The target was a DSBA-like thioredoxin domain-containing protein from Aerococcaceae: MNQYRIEYRHNGIASYLELYLFVNPLGQSCYISEKEILKLPHLITSKIDFHILPLLNQNLIQDYMRRHQMDASNLQLRNQVYRAVYQAAIAYKAACIQGKKIGRLFLLRIQELAKSDIFTLDEDHFISIAKDLQCDVETFMSDYRSDFVRQLFIKDQRIAQELQVTQSPSLVIFEFNHHEGRVLTNRPITCKQALEEIDSIVEENIIHHQKRQSKRLLKLVKNKPVQK

The starting nanobody, numbered sequentially along its chain, was: DVQLVESGGGLVQAGGSLRLSCAASGFTFSDSAMYWGRQAPGKGREWVSDIRWSGSDTYYASSVKGRFTISRDNAKNTLYLQMNNLKPEDTALYYCVKLQSNSGGYGYFVWGQGTQVTVSS

A model of the two together, with the target as the first chain:
């Protein structure tokens, strides 16, 4: 295991990264992408604020059905898939109220069960996962049924719309010293791809700073991914 | 249209306290995550704290945790930063920040004009 971690800096200040991973809570490429991106805090010492948000729209449902050889023109089946994704998303958001770590584990457990048959996932499965994760199960179920959690889910969809995210998985990367966000839409998104994009962002910050300096200094914040 | 106007900065002795305010307009404040950033001369922009739209999820840089408290009043469209036990290394221009989308892009951080905080030893 590599004991050294990457530190991204700009002008003496450690970078702040904000990451939004938009996922289908029943999707297998999203499951893999989540596991990959969750490696980043172990590889980077810079602050990462990482958000995994459920995405639900008709394009996502159509893509899911096509990849699972389901008839996407069958409206009844389409509604069943939509409901399954929606209920999983709500359960995930309810689990998140009890902590980010609990929410992330809950999501991975839903996706593991979704490998078999998404139409058999129900409240009993969600309760079982919550118990296994040592959640307050009564509070979890109250939140699952609440308008508060539905409003949190609706806000997640608004964030996706504002960021022009329409497909899953999508990873949007922001860095405090870089004006523009970046997006990856690979299936799956790998930790290597995310690191390469962050490297690019930080390199652009350095180049932009150098162009703005009338007095050139050789003191650059170097982004060195390997420290042995 | 988006306007973020910081106030409450000033000169203060080490160990003192200040409360920063940010008046926000031009967007639905209650739907936005909000941030405090700071920048000392010649340094990069530093994340200090953020708060999610509900006010229940707050996060702090390790250098300020336990000393600074972020809060929001959604009825007044105002973001706050209570700064206690201030240190000379807290000297910086403090900014109210939000994440903004634009047409054709994936979004960006919008920064206010900033309010100067100077902590003397």
């Amino acid at each position: 295991m590599n004991q050294y971690r990457i530190e991204y800096r700009h002008n003496g200040i450690a970078s702040y990264l904000e990451l939004y991973l938009f996922v289908n809570p029943l999707g297998q490429s999203c499951y893999i992408s989540e596991k990959e991106i969750l490696k980043l805090p172990h590889l980077i010492t810079s602050k990462i604020d990482f958000h995994i948000l459920p995405l639900l729209n008709q394009n996502l449902i159509q893509d899911y059905m096509r990849r699972h050889q389901m008839d996407a023109s069958n409206l009844q089946l389409r509604n069943q898939v939509y409901r399954a994704v929606y209920q999983a998303a709500i359960a995930y958001k309810a689990a998140c109220i009890q902590g980010k770590k609990i929410g992330r584990l809950f999501l991975l457990r839903i996706q593991e069960l979704a490998k078999s048959d998404i139409f058999t996932l129900d409240e009993d499965h969600f309760i079982s996962i919550a118990k296994d994760l040592q959640c307050d199960v009564e509070t979890f179920m109250s939140d699952y049924r609440s308008d508060f959690v539905r409003q949190l889910f609706i806000k997640d969809q608004r964030i996706a719309q504002e960021l022009q995210v329409t497909q899953s998985p999508s990873l949007v990367i922001f860095e405090f010293n870089h004006h523009e966000g970046r997006v990856l839409t690979n299936r799956p998104i790998t930790c290597k791809q995310a690191l390469e994009e962050i490297d690019s962002i930080v390199e652009e910050n350095i180049i932009h700073h150098q162009k703005r300096q009338s007095k050139r200094l050789l003191k650059l914040v170097k982004n060195k991914p390997v420290q042995k | 249209d988006v306007q973020l106007v910081e106030s409450g900065g000033g000169l203060v002795q080490a160990g003192g306290s200040l409360r920063l305010s940010c008046a926000a307009s031009g967007f639905t404040f209650s739907d936005s995550a909000m941030y405090w950033g700071r920048q000392a001369p010649g340094k990069g922009r530093e994340w200090v704290s953020d708060i999610r739209w509900s006010g229940s999820d707050t996060y702090y840089a390790s250098s300020v945790k336990g000393r600074f408290t972020i809060s929001r009043d959604n009825a007044k469209n105002t973001l706050y930063l209570q700064m206690n036990n201030l240190k000379p290394e807290d000297t910086a221009l403090y900014y109210c920040v939000k994440l903004q989308s634009n047409s054709g892009g994936y979004g960006y951080f919008v920064w206010g004009q900033g309010t100067q905080v100077t902590v003397s030893s």

All structures and binding effects described here were computed, not measured.

## Mutant 1

Once Y35->I + D50->I + R52->N + F109->R were made in the starting binder, the predicted interaction with the target was severely undermined. Binder Y35 had hydrogen-bonded to target E18, and binder D50 to target Y16. Binder R52 had formed salt bridges with target E18 and D49, while binder F109 had rested against target F174 and F176. The mutant could not be placed reliably. Replacing polar partners and aromatic packing together probably cost too much, but no single mutation could be blamed.

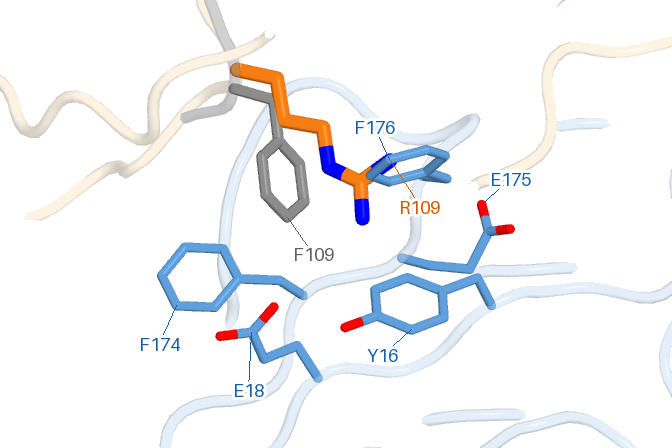
F109->R laid onto the earlier pose, with the old side chain gray, the new one orange, and target Y16, E18, F174, E175 and F176 blue. Throughout, dashed lines are the polar contacts of just the one model drawn; the text follows the consensus of the predictions, so the two can differ.

## Mutant 2

The D50->Y mutant showed greatly reduced binding in the prediction. Binder D50 in CDR2 had sat close to the like charge of target D49, so a neutral residue might have helped, but it had also hydrogen-bonded to target Y16. No dependable model of the complex emerged. In these surroundings, the lost bond or the added bulk may have outweighed any relief from repulsion.

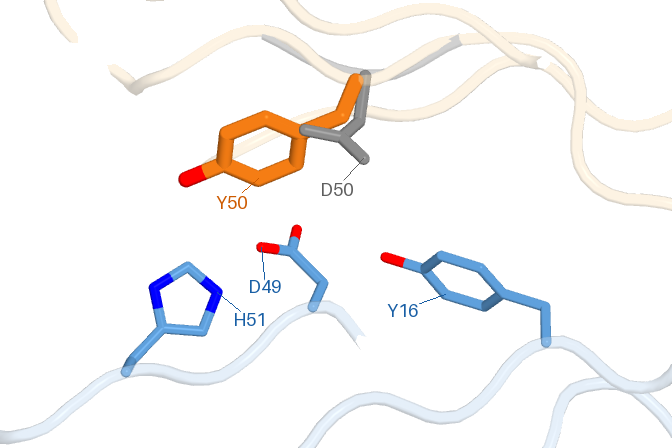
D50->Y laid onto the earlier pose, beside target Y16, D49 and H51.

## Mutant 3

Versus the incumbent, still the starting design, the A33->P mutant was predicted to bind about equally well. Binder A33 in CDR1 had made no persistent contact, and proline only grazed target Y20. So marginal a contact apparently added little, and the mutation was not kept.

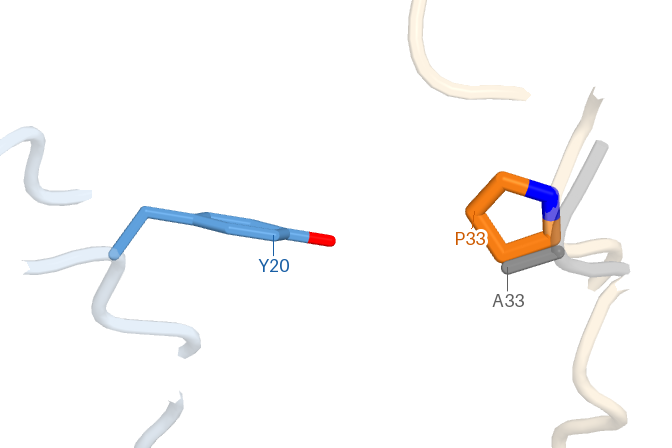
A33->P beside target Y20.

## Mutant 4

Modelled binding under L99->R + S101->F + G104->S + F109->L was badly impaired. In CDR3, binder L99 had packed against target Y20 and F174, and binder F109 against target F174 and F176. Binder S101 had hydrogen-bonded to the backbone of target E162, while binder G104 had only brushed target Q164. The new pose was too uncertain to interpret. Losing the serine hydroxyl or the ring at binder position 109 was a plausible cause, though neither was isolated.

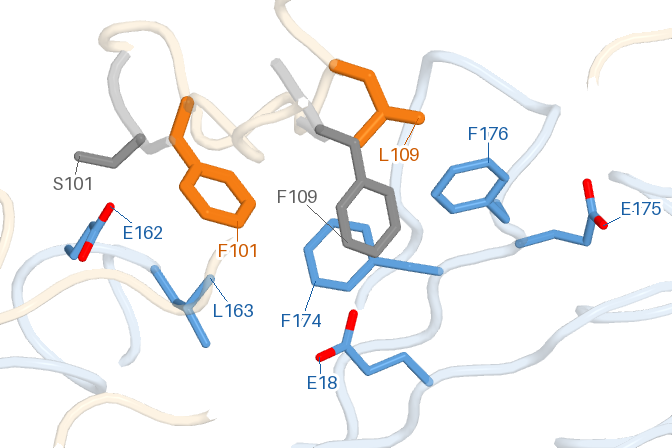
S101->F + F109->L near target E18, E162, L163, F174 and F176.

## Mutant 5

Once D50->G + N102->T + G104->Y were made, the computed interaction was weakened. Glycine removed the binder side chain that had bonded to target Y16. The other mutations put a branched residue and a large ring where CDR3 had lightly touched target Q164, which may have restricted the loop's shape. Without a trustworthy pose, the cause remained unresolved.

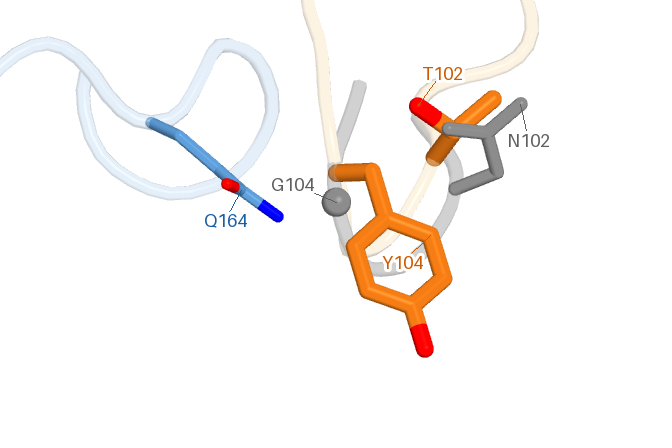
N102->T + G104->Y beside target Q164.

## Mutant 6

The F109->Y mutant showed sharply reduced predicted binding. It added only a hydroxyl to the binder ring that had lain against target F174 and F176, yet the complex could no longer be modelled with confidence. This aromatic patch probably had little room for the hydroxyl, or offered no suitable partner to offset its burial.

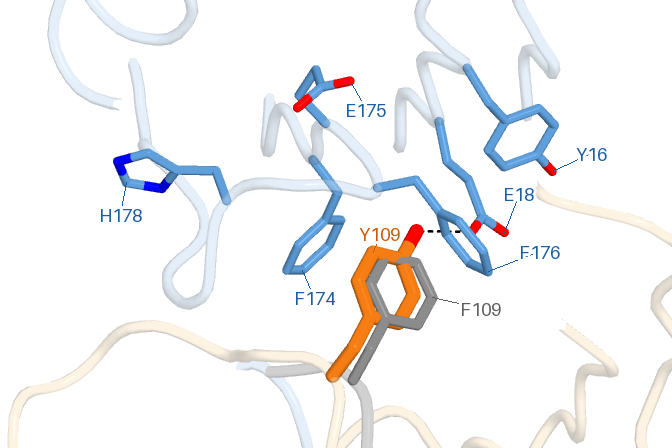
F109->Y among target Y16, E18, F174, F176 and H178.

## Mutant 7

Versus the incumbent, the Y59->S mutant was predicted to be the stronger binder. Binder Y59 in CDR2 had scarcely reached target K100, and serine made no lasting contact in this model. Shedding a bulky ring that contributed little may have eased the fit, but the contacts did not explain the gain. The mutant became the incumbent.

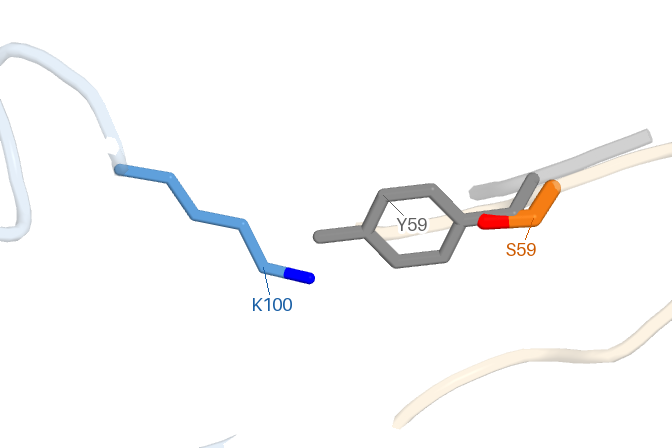
Y59->S near target K100.

## Mutant 8

Predicted binding under D50->Y, now alongside binder S59, was again heavily impaired. The mutation removed the carboxylate that had hydrogen-bonded to target Y16, and once more no reliable pose resulted. A smaller residue at binder position 59 was evidently not enough to accommodate the change.

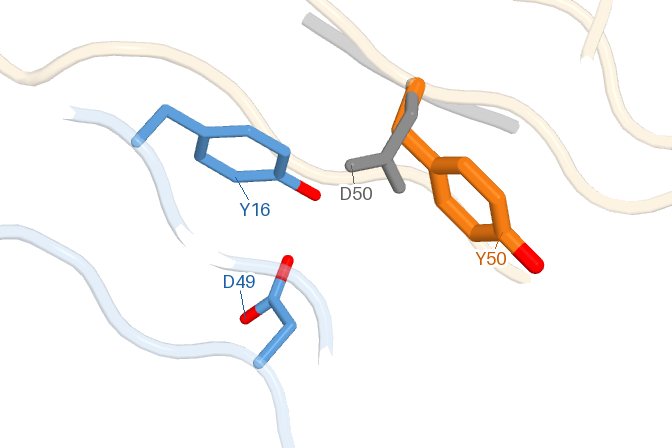
D50->Y beside target Y16 and D49.

## Mutant 9

Once D50->Y + L99->R + N102->G + G105->H were made, the predicted interaction was greatly strengthened. Binder R99 kept the packing that leucine had provided against target Y20 and F174, and added a salt bridge to target E18 and a hydrogen bond to target Y20. Arginine suited this mixed surface, offering a long aliphatic stem to the rings and a positive tip to the acid.

Binder H105 turned glancing contacts into hydrogen bonds with target E180 and, through its backbone, target Q164. Binder G102 retained the backbone bond to target Q164 that asparagine had made in the incumbent. Binder Y50 leaned on target H51 instead of bonding to target Y16, and binder R52 lost its salt bridge to target D49.

D50->Y had lost alone, and L99->R had been part of a losing set, so their effects probably depended on the accompanying mutations. All four were carried forward.

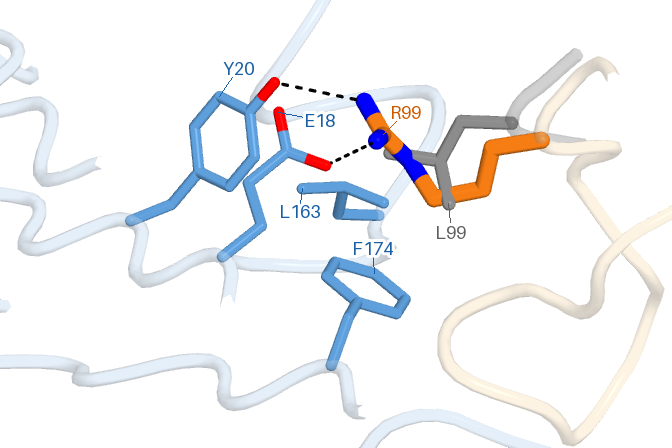
L99->R with target E18, Y20, L163 and F174.

## Mutant 10

The Y50->R + S54->D + Y106->R mutant showed improved binding in the model. Binder position 50 exchanged packing against target H51 for a salt bridge to target E18 and a hydrogen bond to target Y20. Binder R106 kept tyrosine's packing against target G181 and V183, reached target V172, and hydrogen-bonded to the backbone of target L163 and Q164. Binder D54 only skimmed target L152.

The arginines were the likelier contributors, since their tips complement both carboxylates and backbone carbonyls, but neither was tested alone. This mutant became the incumbent.

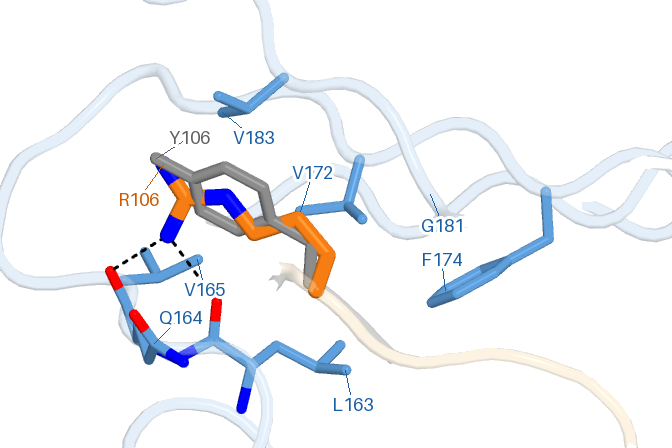
Y106->R with target L163, Q164, V172, G181 and V183.

## Mutant 11

Versus the incumbent, the R106->Y + G107->L + F109->P mutant was expected to be the weaker binder. Binder Y106 lay against target E180 and G181 but lacked arginine's bonds to the target backbone. Binder L107 gained packing against target L163 and F174 while losing glycine's backbone pairing with target G181. Binder P109 met target H179 instead of target F174 and F176, and binder R99 lost contact with target Y20. The new packing apparently did not repay these losses.

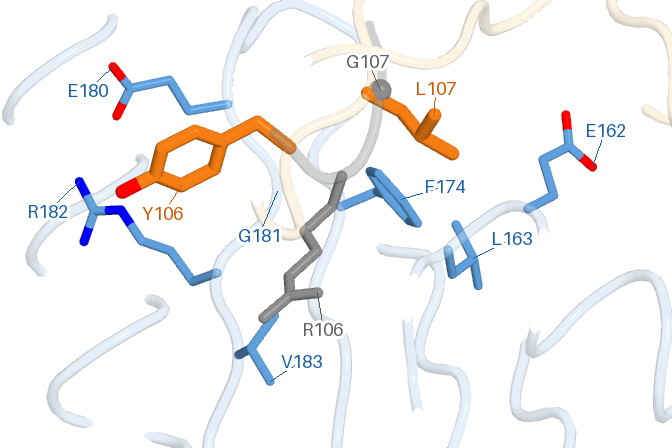
R106->Y + G107->L near target L163, F174, E180, G181 and V183.

## Mutant 12

Computed binding under V97->I + G104->A + G107->Y + F109->L was severely impaired. Binder I97 packed against target F176 as valine had, and binder A104 gained a backbone hydrogen bond to target Q164. However, binder Y107 replaced the backbone pairing with target G181 by packing against target F174 and G181. Binder L109 kept target F176 but lost target F174, and binder Y35 lost its packing against target F176. The disturbed aromatic cluster and backbone pairing probably outweighed the gains.

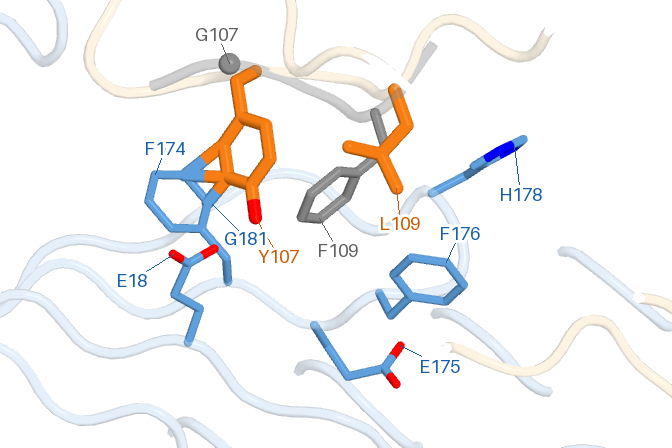
G107->Y + F109->L near target E18, F174, F176 and G181.

## Mutant 13

Once R50->G + G107->P + F109->V were made, the modelled interaction was greatly undermined. Binder G50 had nothing to replace arginine's bonds to target E18 and Y20. Binder P107 kept the backbone pairing with target G181 and added hydrophobic packing, while binder V109 touched target F174 and H179 but no longer target F176. The pose shifted, and new salt bridges elsewhere did not compensate. The losses at binder positions 50 and 109 were plausible causes, though the shift made attribution uncertain.

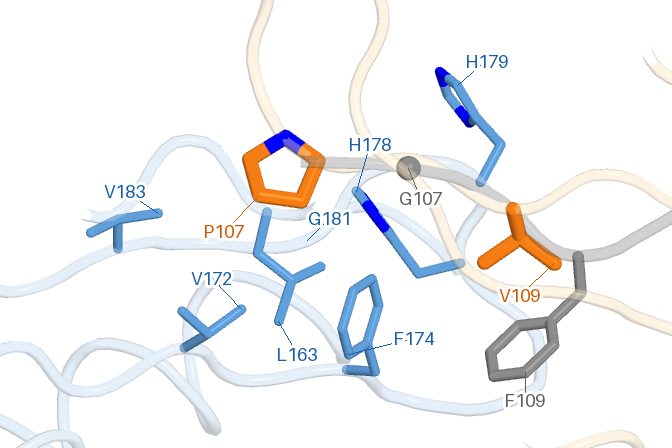
G107->P + F109->V with target V172, F174, H179, G181 and V183.

## Mutant 14

The R99->L mutant showed reduced predicted binding. The restored binder leucine still packed against target F174, but the salt bridge to target E18 disappeared, as did the hydrogen bond and packing with target Y20. This single reversion isolated the value of binder R99: even with binder R50 serving the same target residues, hydrophobic contact alone appeared to be a poorer match. The incumbent stood.

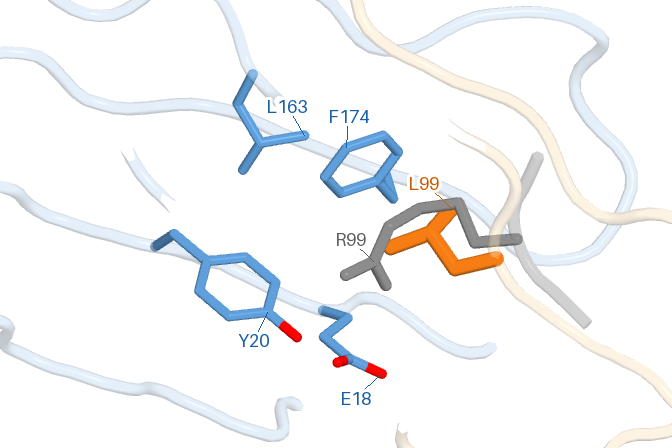
R99->L with target E18, Y20, L163 and F174.

## The best design and what the predictions favored

Mutant 10 was the best design overall, with a confidently modelled interface and far better predicted binding than the start. It carried D50->R + S54->D + Y59->S + L99->R + N102->G + G105->H + Y106->R.

Its sequence was: DVQLVESGGGLVQAGGSLRLSCAASGFTFSDSAMYWGRQAPGKGREWVSRIRWDGSDTSYASSVKGRFTISRDNAKNTLYLQMNNLKPEDTALYYCVKRQSGSGHRGYFVWGQGTQVTVSS

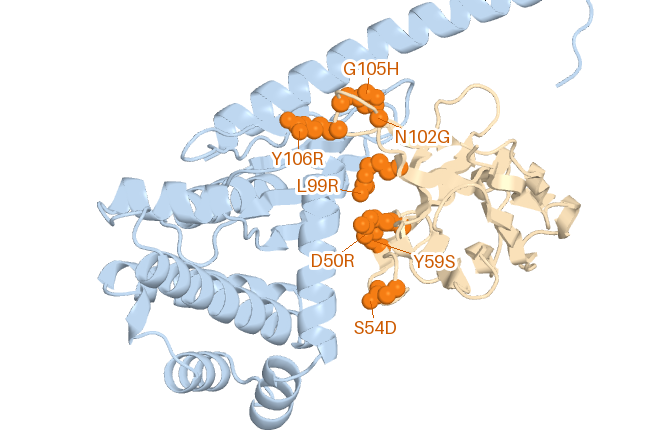
The whole final complex, with the target pale blue, the binder pale orange, and side chains that differ from the start as orange spheres.

The predictions favored long, positive hydrogen-bond donors facing target E18 and Y20. Binder R50 and R99 filled that role, with the direct evidence belonging to R99, and binder Y35 also bonded to target E18. A small residue was preferred over tyrosine at binder position 59, where serine hydrogen-bonded to target D49 in the final model.

Around target L163, Q164 and G181, the favored design relied on hydrogen bonds involving the backbone, supplied by binder H105, R106 and G107. Target F174 and F176 were best served by aromatic packing from binder F109, with binder Y35, W47, V97 and W111 also gathered around target F176.

The predictions argued against replacing binder F109: every mutant that did so lost, including the lone change to tyrosine. They also disfavored leucine in place of binder R99 and, on evidence from combined mutations only, glycine at binder position 50 or anything larger than glycine at 107. Extra packing elsewhere did not make up for giving away these polar and aromatic contacts.